Designing a nanobody against a DUF2262 domain-containing protein

The target is a DUF2262 domain-containing protein from Flavobacteriaceae, possibly a single domain of it: MKITKNNLEKEPKLEGSYKIKLTFNDDTVVFRLSPDGASLSDILALANNVANNFNDYKQSATDAIVEDYFDNYNDNWADEDEGYPQLTKEAFISKLTITAINFTSTDLIDVFFNEDGMFGYHTLIAQSYDGETFKDTTMFG

The starting binder is this nanobody, numbered sequentially along the chain: DVQLQESGGGLVQAGGSLRLSCAASGSLSRYVSVGWWRQAPGKEREFVARIMGMEKTTLADSVKGRFTISIDSAENTLALQMNRLKPEDTAVYYCFASNEFPYWGQGTQVTVSS

Co-folded model of the target and the binder:
């Protein structure tokens, strides 16, 4: 898979930002590239590396989400009466879906997860500050 | 769409302090990420600091221990407190707020004289 300037769609609401929708097996993911104009080619290299190694990046981002939120779900959000039973780790993972990946520098990657309502329809985000490992997470919503 | 306006830039001696402010036309709590980037003449924009989910603060290594980022929810403003400024901190500083894509302010100039 090769992402080039010519493949990118400009974001009409935001000058200097670009997007492309990619499919990885069953995952449809929007890549958003929001560089300063001087750094688009550098961010393209990072985006291509993520696309060509998507399964590894997906696994790493998912591991970060599991580490921070799996126990929290079972301890604080699970509610059998509301249709949110306690889950195994594997079942928890199966409810996570990557929807978008944002690239804003050569090292900064944000991976956005839909969580199927486990946290009241919040967005879970795995964050990388080195372009390779995900060591931080955020819940937004 | 949100409109962002930076203020508080200026000229300061090395070792001094400045506080930048960013006023937003809509609630900052609606954005996944709010923060600051900067651009020195002839250089690419570089990350300075951000707050994710109104809670998680990250600063670039070059400013850790010297800069602090915060949100004033009552005033709906994002602030960057810059202490022990160095000539290398001279740049135009840009506020941003981001969900699917970032919205940028027009920038405020910070000049640190030696």
């Amino acid at each position: 898979m090769k992402i080039t300037k010519n493949n990118l769609e400009k974001e009409p609401k935001l000058e200097g930002s670009y997007k492309i929708k990619l499919t990885f097996n069953d995952d449809t993911v929007v890549f958003r590239l929001s560089p300063d104009g001087a750094s688009l080619s550098d961010i393209l290299a990072l985006a291509n590396n993520v696309a060509n190694n998507f399964n590894d990046y997906k696994q790493s981002a998912t591991d970060a989400i599991v580490e921070d939120y799996f126990d929290n779900y079972n301890d604080n959000w699970a509610d059998e009466d509301e249709g949110y039973p306690q889950l195994t780790k594997e079942a928890f993972i199966s409810k996570l879906t990557i929807t978008a990946i944002n690239f804003t520098s050569t090292d900064l990657i944000d991976v956005f997860f839909n969580e199927d309502g486990m946290f009241g329809y919040h967005t879970l985000i795995a964050q990388s500050y080195d372009g390779e490992t995900f060591k931080d997470t955020t819940m937004f919503g | 769409d949100v409109q962002l306006q930076e203020s508080g830039g200026g000229l300061v001696q090395a070792g001094g302090s400045l506080r930048l402010s960013c006023a937003a036309s809509g609630s900052l709590s609606r954005y996944v990420s709010v923060g600051w980037w900067r651009q020195a003449p002839g250089k690419e924009r570089e990350f300075v600091a951000r707050i994710m989910g109104m809670e998680k603060t990250t600063l670039a290594d070059s400013v850790k221990g010297r800069f602090t980022i915060s949100i004033d929810s009552a005033e709906n403003t994002l602030a960057l407190q810059m202490n022990r400024l160095k000539p290398e901190d001279t740049a135009v500083y840009y506020c941003f707020a981001s969900n699917e894509f970032p919205y940028w302010g027009q920038g405020t100039q910070v000049t640190v004289s030696s």

All structures and binding effects here come from computation rather than measurement.

Trial 1. Do the binder replacements E100D and F101L, in CDR3, raise, lower or preserve predicted binding?

Result: They raise it, and both are kept. The starting design has no reliable placement on the target, whereas D100 now rests against target R32, and L101 against target E11 and L14. The shorter acid may suit the positive arginine, but neither replacement is tested alone.

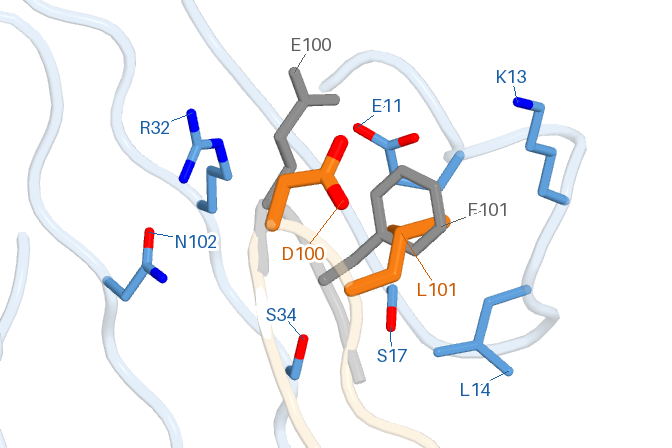
E100D and F101L near target E11, L14 and R32, with old side chains gray, new ones orange and target residues blue. In every panel, a dashed line is a polar contact in that particular model; a bond that most other predictions lack is treated as absent in the text.

Trial 2. Is the R50N variant, altered in CDR2, predicted to bind more tightly or more loosely than the best design so far?

Result: Far more loosely, so R50 stays. The arginine forms a salt bridge with target D110, hydrogen-bonds to target Y129 and lies against that tyrosine and target L108. Short, neutral asparagine probably cannot do the same, and the variant has no dependable pose.

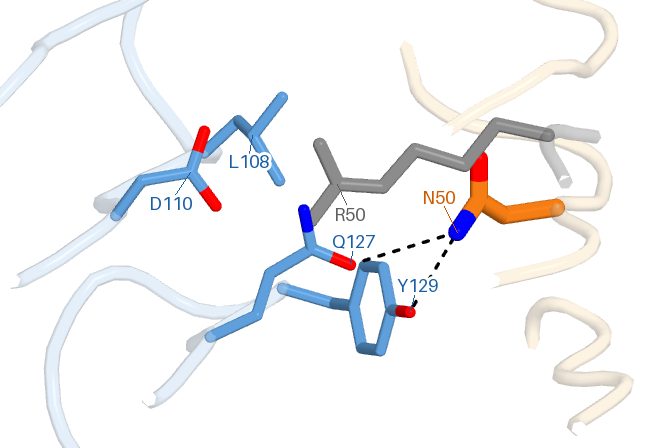
R50N beside target L108, D110 and Y129.

Trial 3. If CDR1 acquires V32P, which way does predicted binding move?

Result: Sharply downward, and V32 stays. The valine meets a hydrophobic patch at target I125 and F140, while the variant cannot be placed with confidence. Proline may bend the backbone away from that patch.

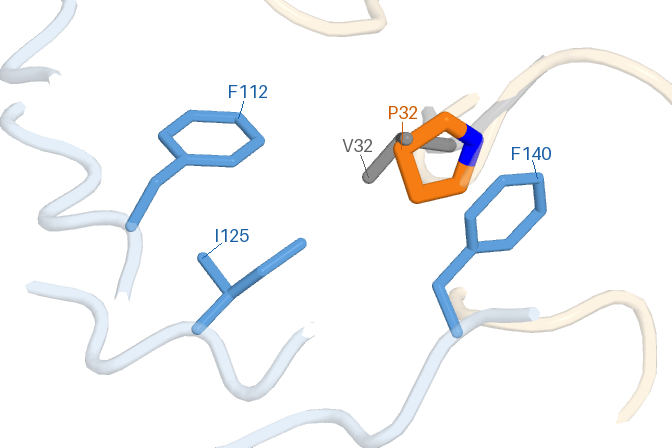
V32P beside target F112, I125 and F140.

Trial 4. Do R30E and Y31I, in CDR1, weaken predicted binding?

Result: Yes, greatly, and both are dropped. Binder R30 and Y31 only graze target F140, so their contacts do not explain why the variant lacks a reliable pose.

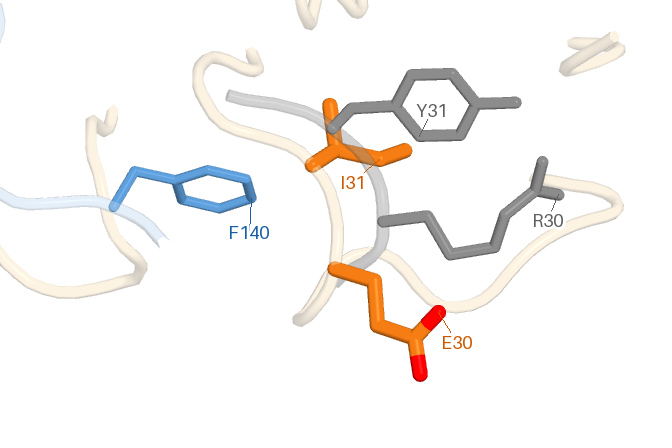
R30E and Y31I near target F140.

Trial 5. Does S29Y, also in CDR1, raise, lower or preserve modelled binding?

Result: It lowers it steeply and is discarded. Binder S29 hardly reaches target F140, yet with tyrosine the pose becomes uncertain. The bulky ring may disturb the loop itself.

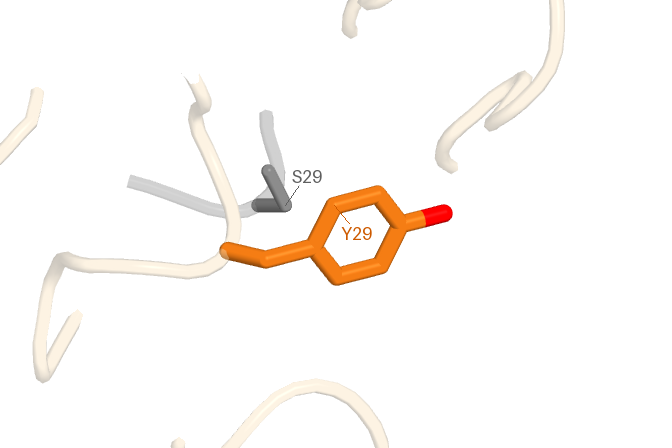
S29Y, with no target residue close enough to draw.

Trial 6. With G53A in CDR2, is the binder expected to hold more tightly or more loosely?

Result: More tightly, and A53 is carried forward. Glycine only brushes target T138 and F140, whereas alanine sits against F140. Its methyl group probably adds a useful nonpolar contact with the ring.

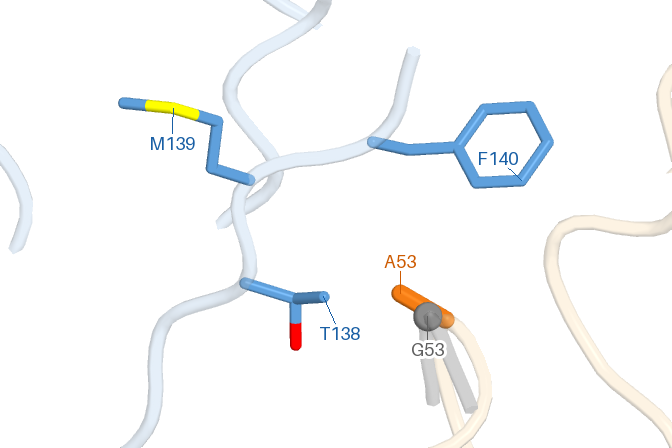
G53A beside target T138, M139 and F140.

Trial 7. Suppose the best design so far acquires T57A in CDR2 and L101F in CDR3: where does predicted binding go?

Result: Upward, and both are kept. Binder position 57 has no lasting target contact before or after. L101 touches target E11, K13 and L14, while the restored phenylalanine lies among target E11, L14, S17, Y18 and R32. Binder D100 gains a salt bridge to target R32 and a backbone hydrogen bond to target N102. Binder E44 reaches target G37, though binder P102 leaves target L14. The ring plausibly fills its site better, but a contribution from T57A cannot be excluded.

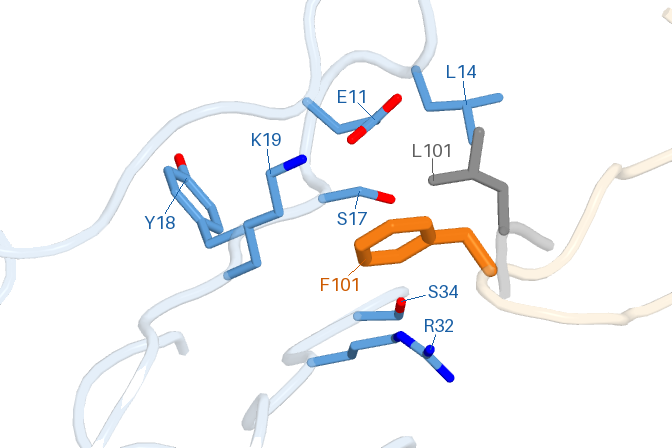
L101F among target E11, L14, S17, Y18 and R32.

Trial 8. Do F101L and P102T, in CDR3, weaken computed binding?

Result: Yes, by a wide margin, so neither is kept. Leucine gives up the ring's broad contact and only skims target E11. Binder position 102 shifts from target S34 to L14. Binder D100 loses its hydrogen bond to target N102, and binder W104 parts from target D36, suggesting that the whole loop sits differently.

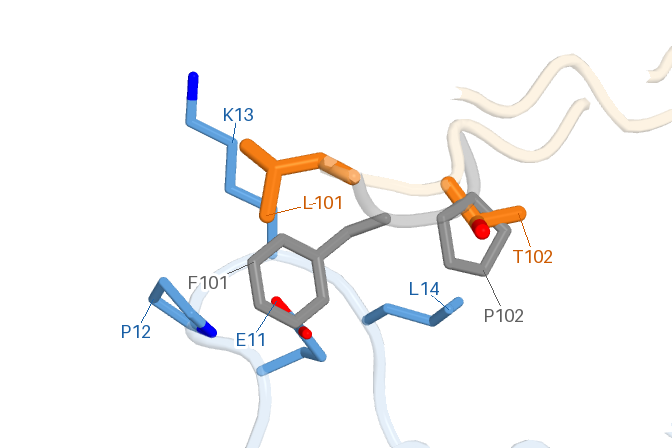
F101L and P102T near target E11, K13 and L14, with the old binder laid onto the new pose.

Trial 9. Does pairing F101E with P102T raise, lower or preserve predicted binding?

Result: It lowers it greatly, and the pair is dropped. E101 trades the ring's packing for a salt bridge to target K13, and T102 again meets target L14 instead of S34. Binder F47 and R50 stop packing against target Y129, and binder E44 leaves target G37. The new charge pair apparently cannot offset these losses.

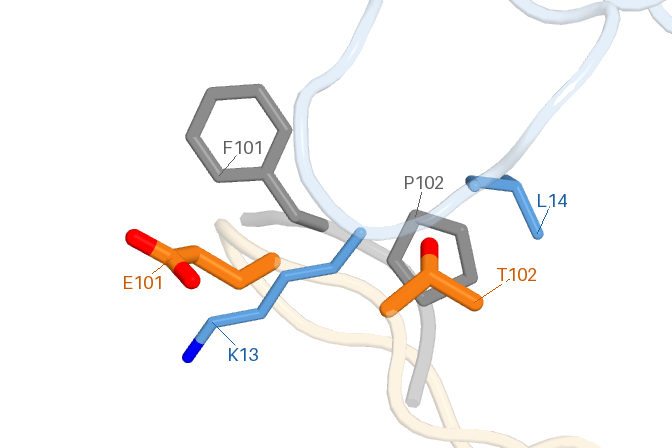
F101E and P102T near target K13 and L14, with the old binder laid onto the new pose.

Trial 10. Is a variant with T58R in CDR2 and F101N in CDR3 predicted to bind more tightly or more loosely?

Result: More loosely, so neither is adopted. R58 still touches target Y129 but exchanges threonine's hydrogen bond there for a salt bridge to target D136. N101 retains only target L14. Binder W37 gains target L108, while binder E44 loses target G37 and binder D100 its hydrogen bond to target N102. Lost aromatic packing may matter, though either replacement could be responsible.

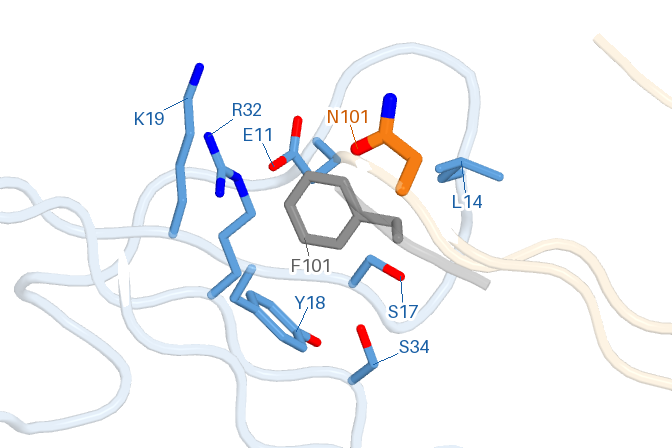
F101N among target E11, L14, S17, Y18 and R32.

Trial 11. If CDR1 takes on R30M, which way does expected binding move?

Result: Probably nowhere, and R30 stays. Both side chains merely graze target F140. A backbone hydrogen bond appears between binder N99 and target N102, without evident benefit.

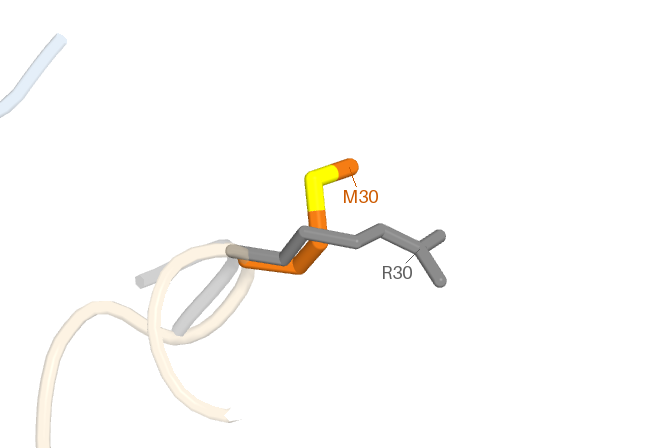
R30M, with no target residue near enough to show.

Trial 12. Do T58D and F101L weaken predicted binding?

Result: Yes, severely, and both are set aside. Binder T58 hydrogen-bonds to target Y129 and F101 fills the site around target L14 and Y18, but the variant finds no convincing pose. Earlier designs have a pose with L101, so an added acid near target D136 may contribute, although it is not tested alone.

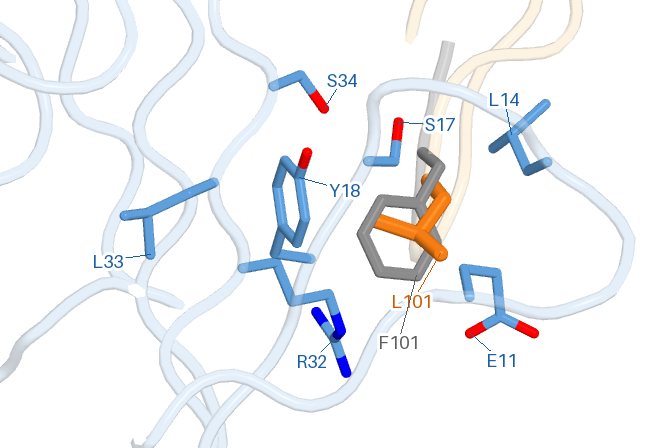
F101L among target E11, L14, Y18 and R32.

Trial 13. Do Y31V and V32K, in CDR1, raise, lower or preserve modelled binding?

Result: They lower it drastically and are dropped. Binder Y31 only brushes target F140, while V32 nestles against target F112 and F140. The variant's placement is uncertain. A charged lysine would plausibly be costly among those rings, but losing the tyrosine may also count.

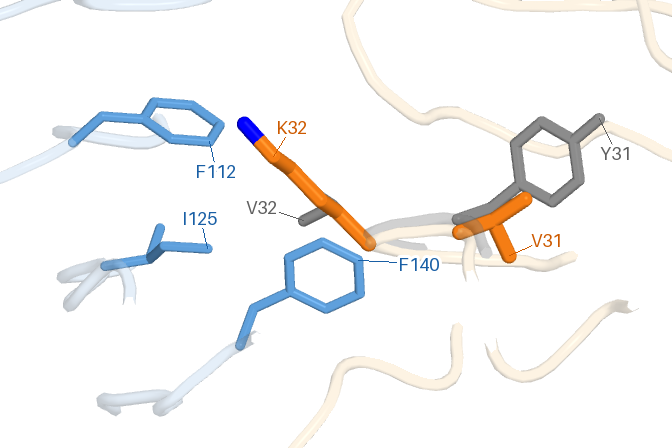
Y31V and V32K near target F112, I125 and F140, with the variant laid onto the earlier design's pose.

Trial 14. With A53P in CDR2 and Y103W in CDR3, is predicted binding tighter or looser?

Result: Much looser, so neither is retained. Binder A53 rests on target F140 and binder Y103 on target L14, and no trustworthy pose survives their replacement. Proline could strain its loop, or tryptophan could be too bulky.

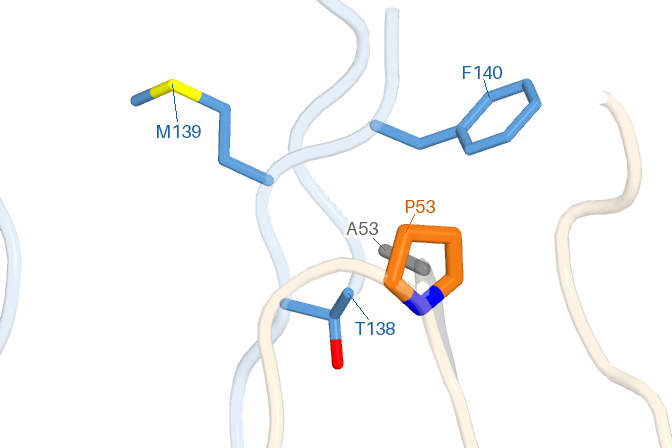
A53P near target T138, M139 and F140, with the variant laid onto the earlier design's pose.

Trial 15. Does E55T, in CDR2, weaken predicted binding?

Result: No, it looks unaffected, and E55 stays. Neither side chain touches the target consistently. Binder E44 loses target G37 and binder F47 loses target L108, at no apparent cost.

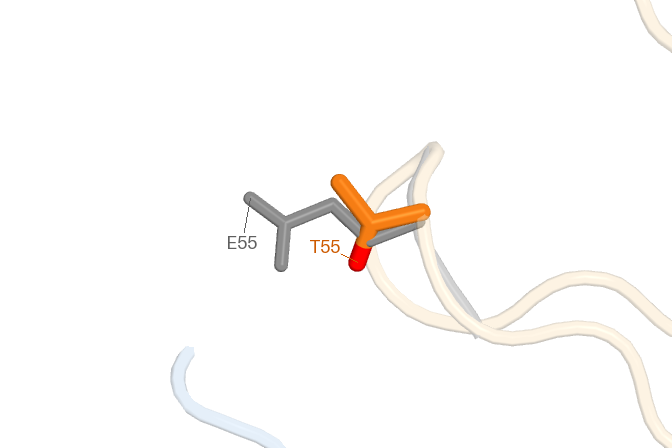
E55T, with no target residue close enough to draw.

The best design overall carries G53A, T57A and E100D: DVQLQESGGGLVQAGGSLRLSCAASGSLSRYVSVGWWRQAPGKEREFVARIMAMEKATLADSVKGRFTISIDSAENTLALQMNRLKPEDTAVYYCFASNDFPYWGQGTQVTVSS

It is predicted to bind far better than the start, with moderate confidence in the modelled interface.

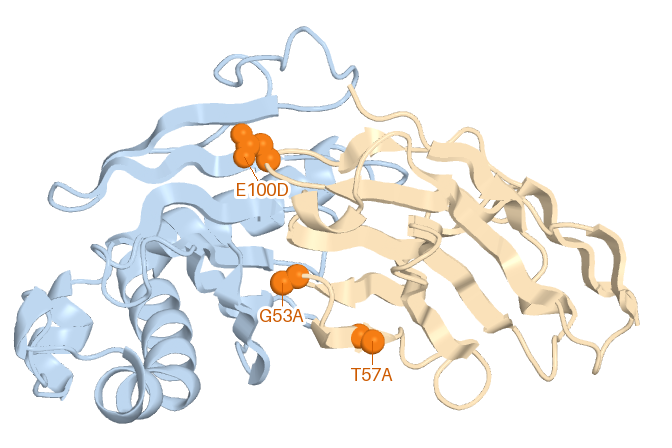
The final complex, with the target pale blue, the binder pale orange and side chains that differ from the start as orange spheres.

The predictions favor a binder that covers the target's F112 and F140 patch with small nonpolar side chains, valine at 32 and alanine at 53. They favor arginine at 50 to pair with target D110, and threonine at 58 to join it at target Y129. In CDR3, the preferred combination has aspartate at 100 against target R32, phenylalanine at 101 among target L14 and Y18, and proline at 102, though these choices and T58 are tested only in paired replacements. Binder W37, R45, F47, M52, K56 and W104 add modelled contacts but are never varied.

The predictions argue against asparagine at binder position 50, proline at 32 and tyrosine at 29. Less directly, they disfavor lysine at 32, proline at 53, tryptophan at 103, replacing Y31, and trading existing contacts at 58 or 101 for new salt bridges. Methionine at 30 and threonine at 55 are tolerated, but offer no predicted gain.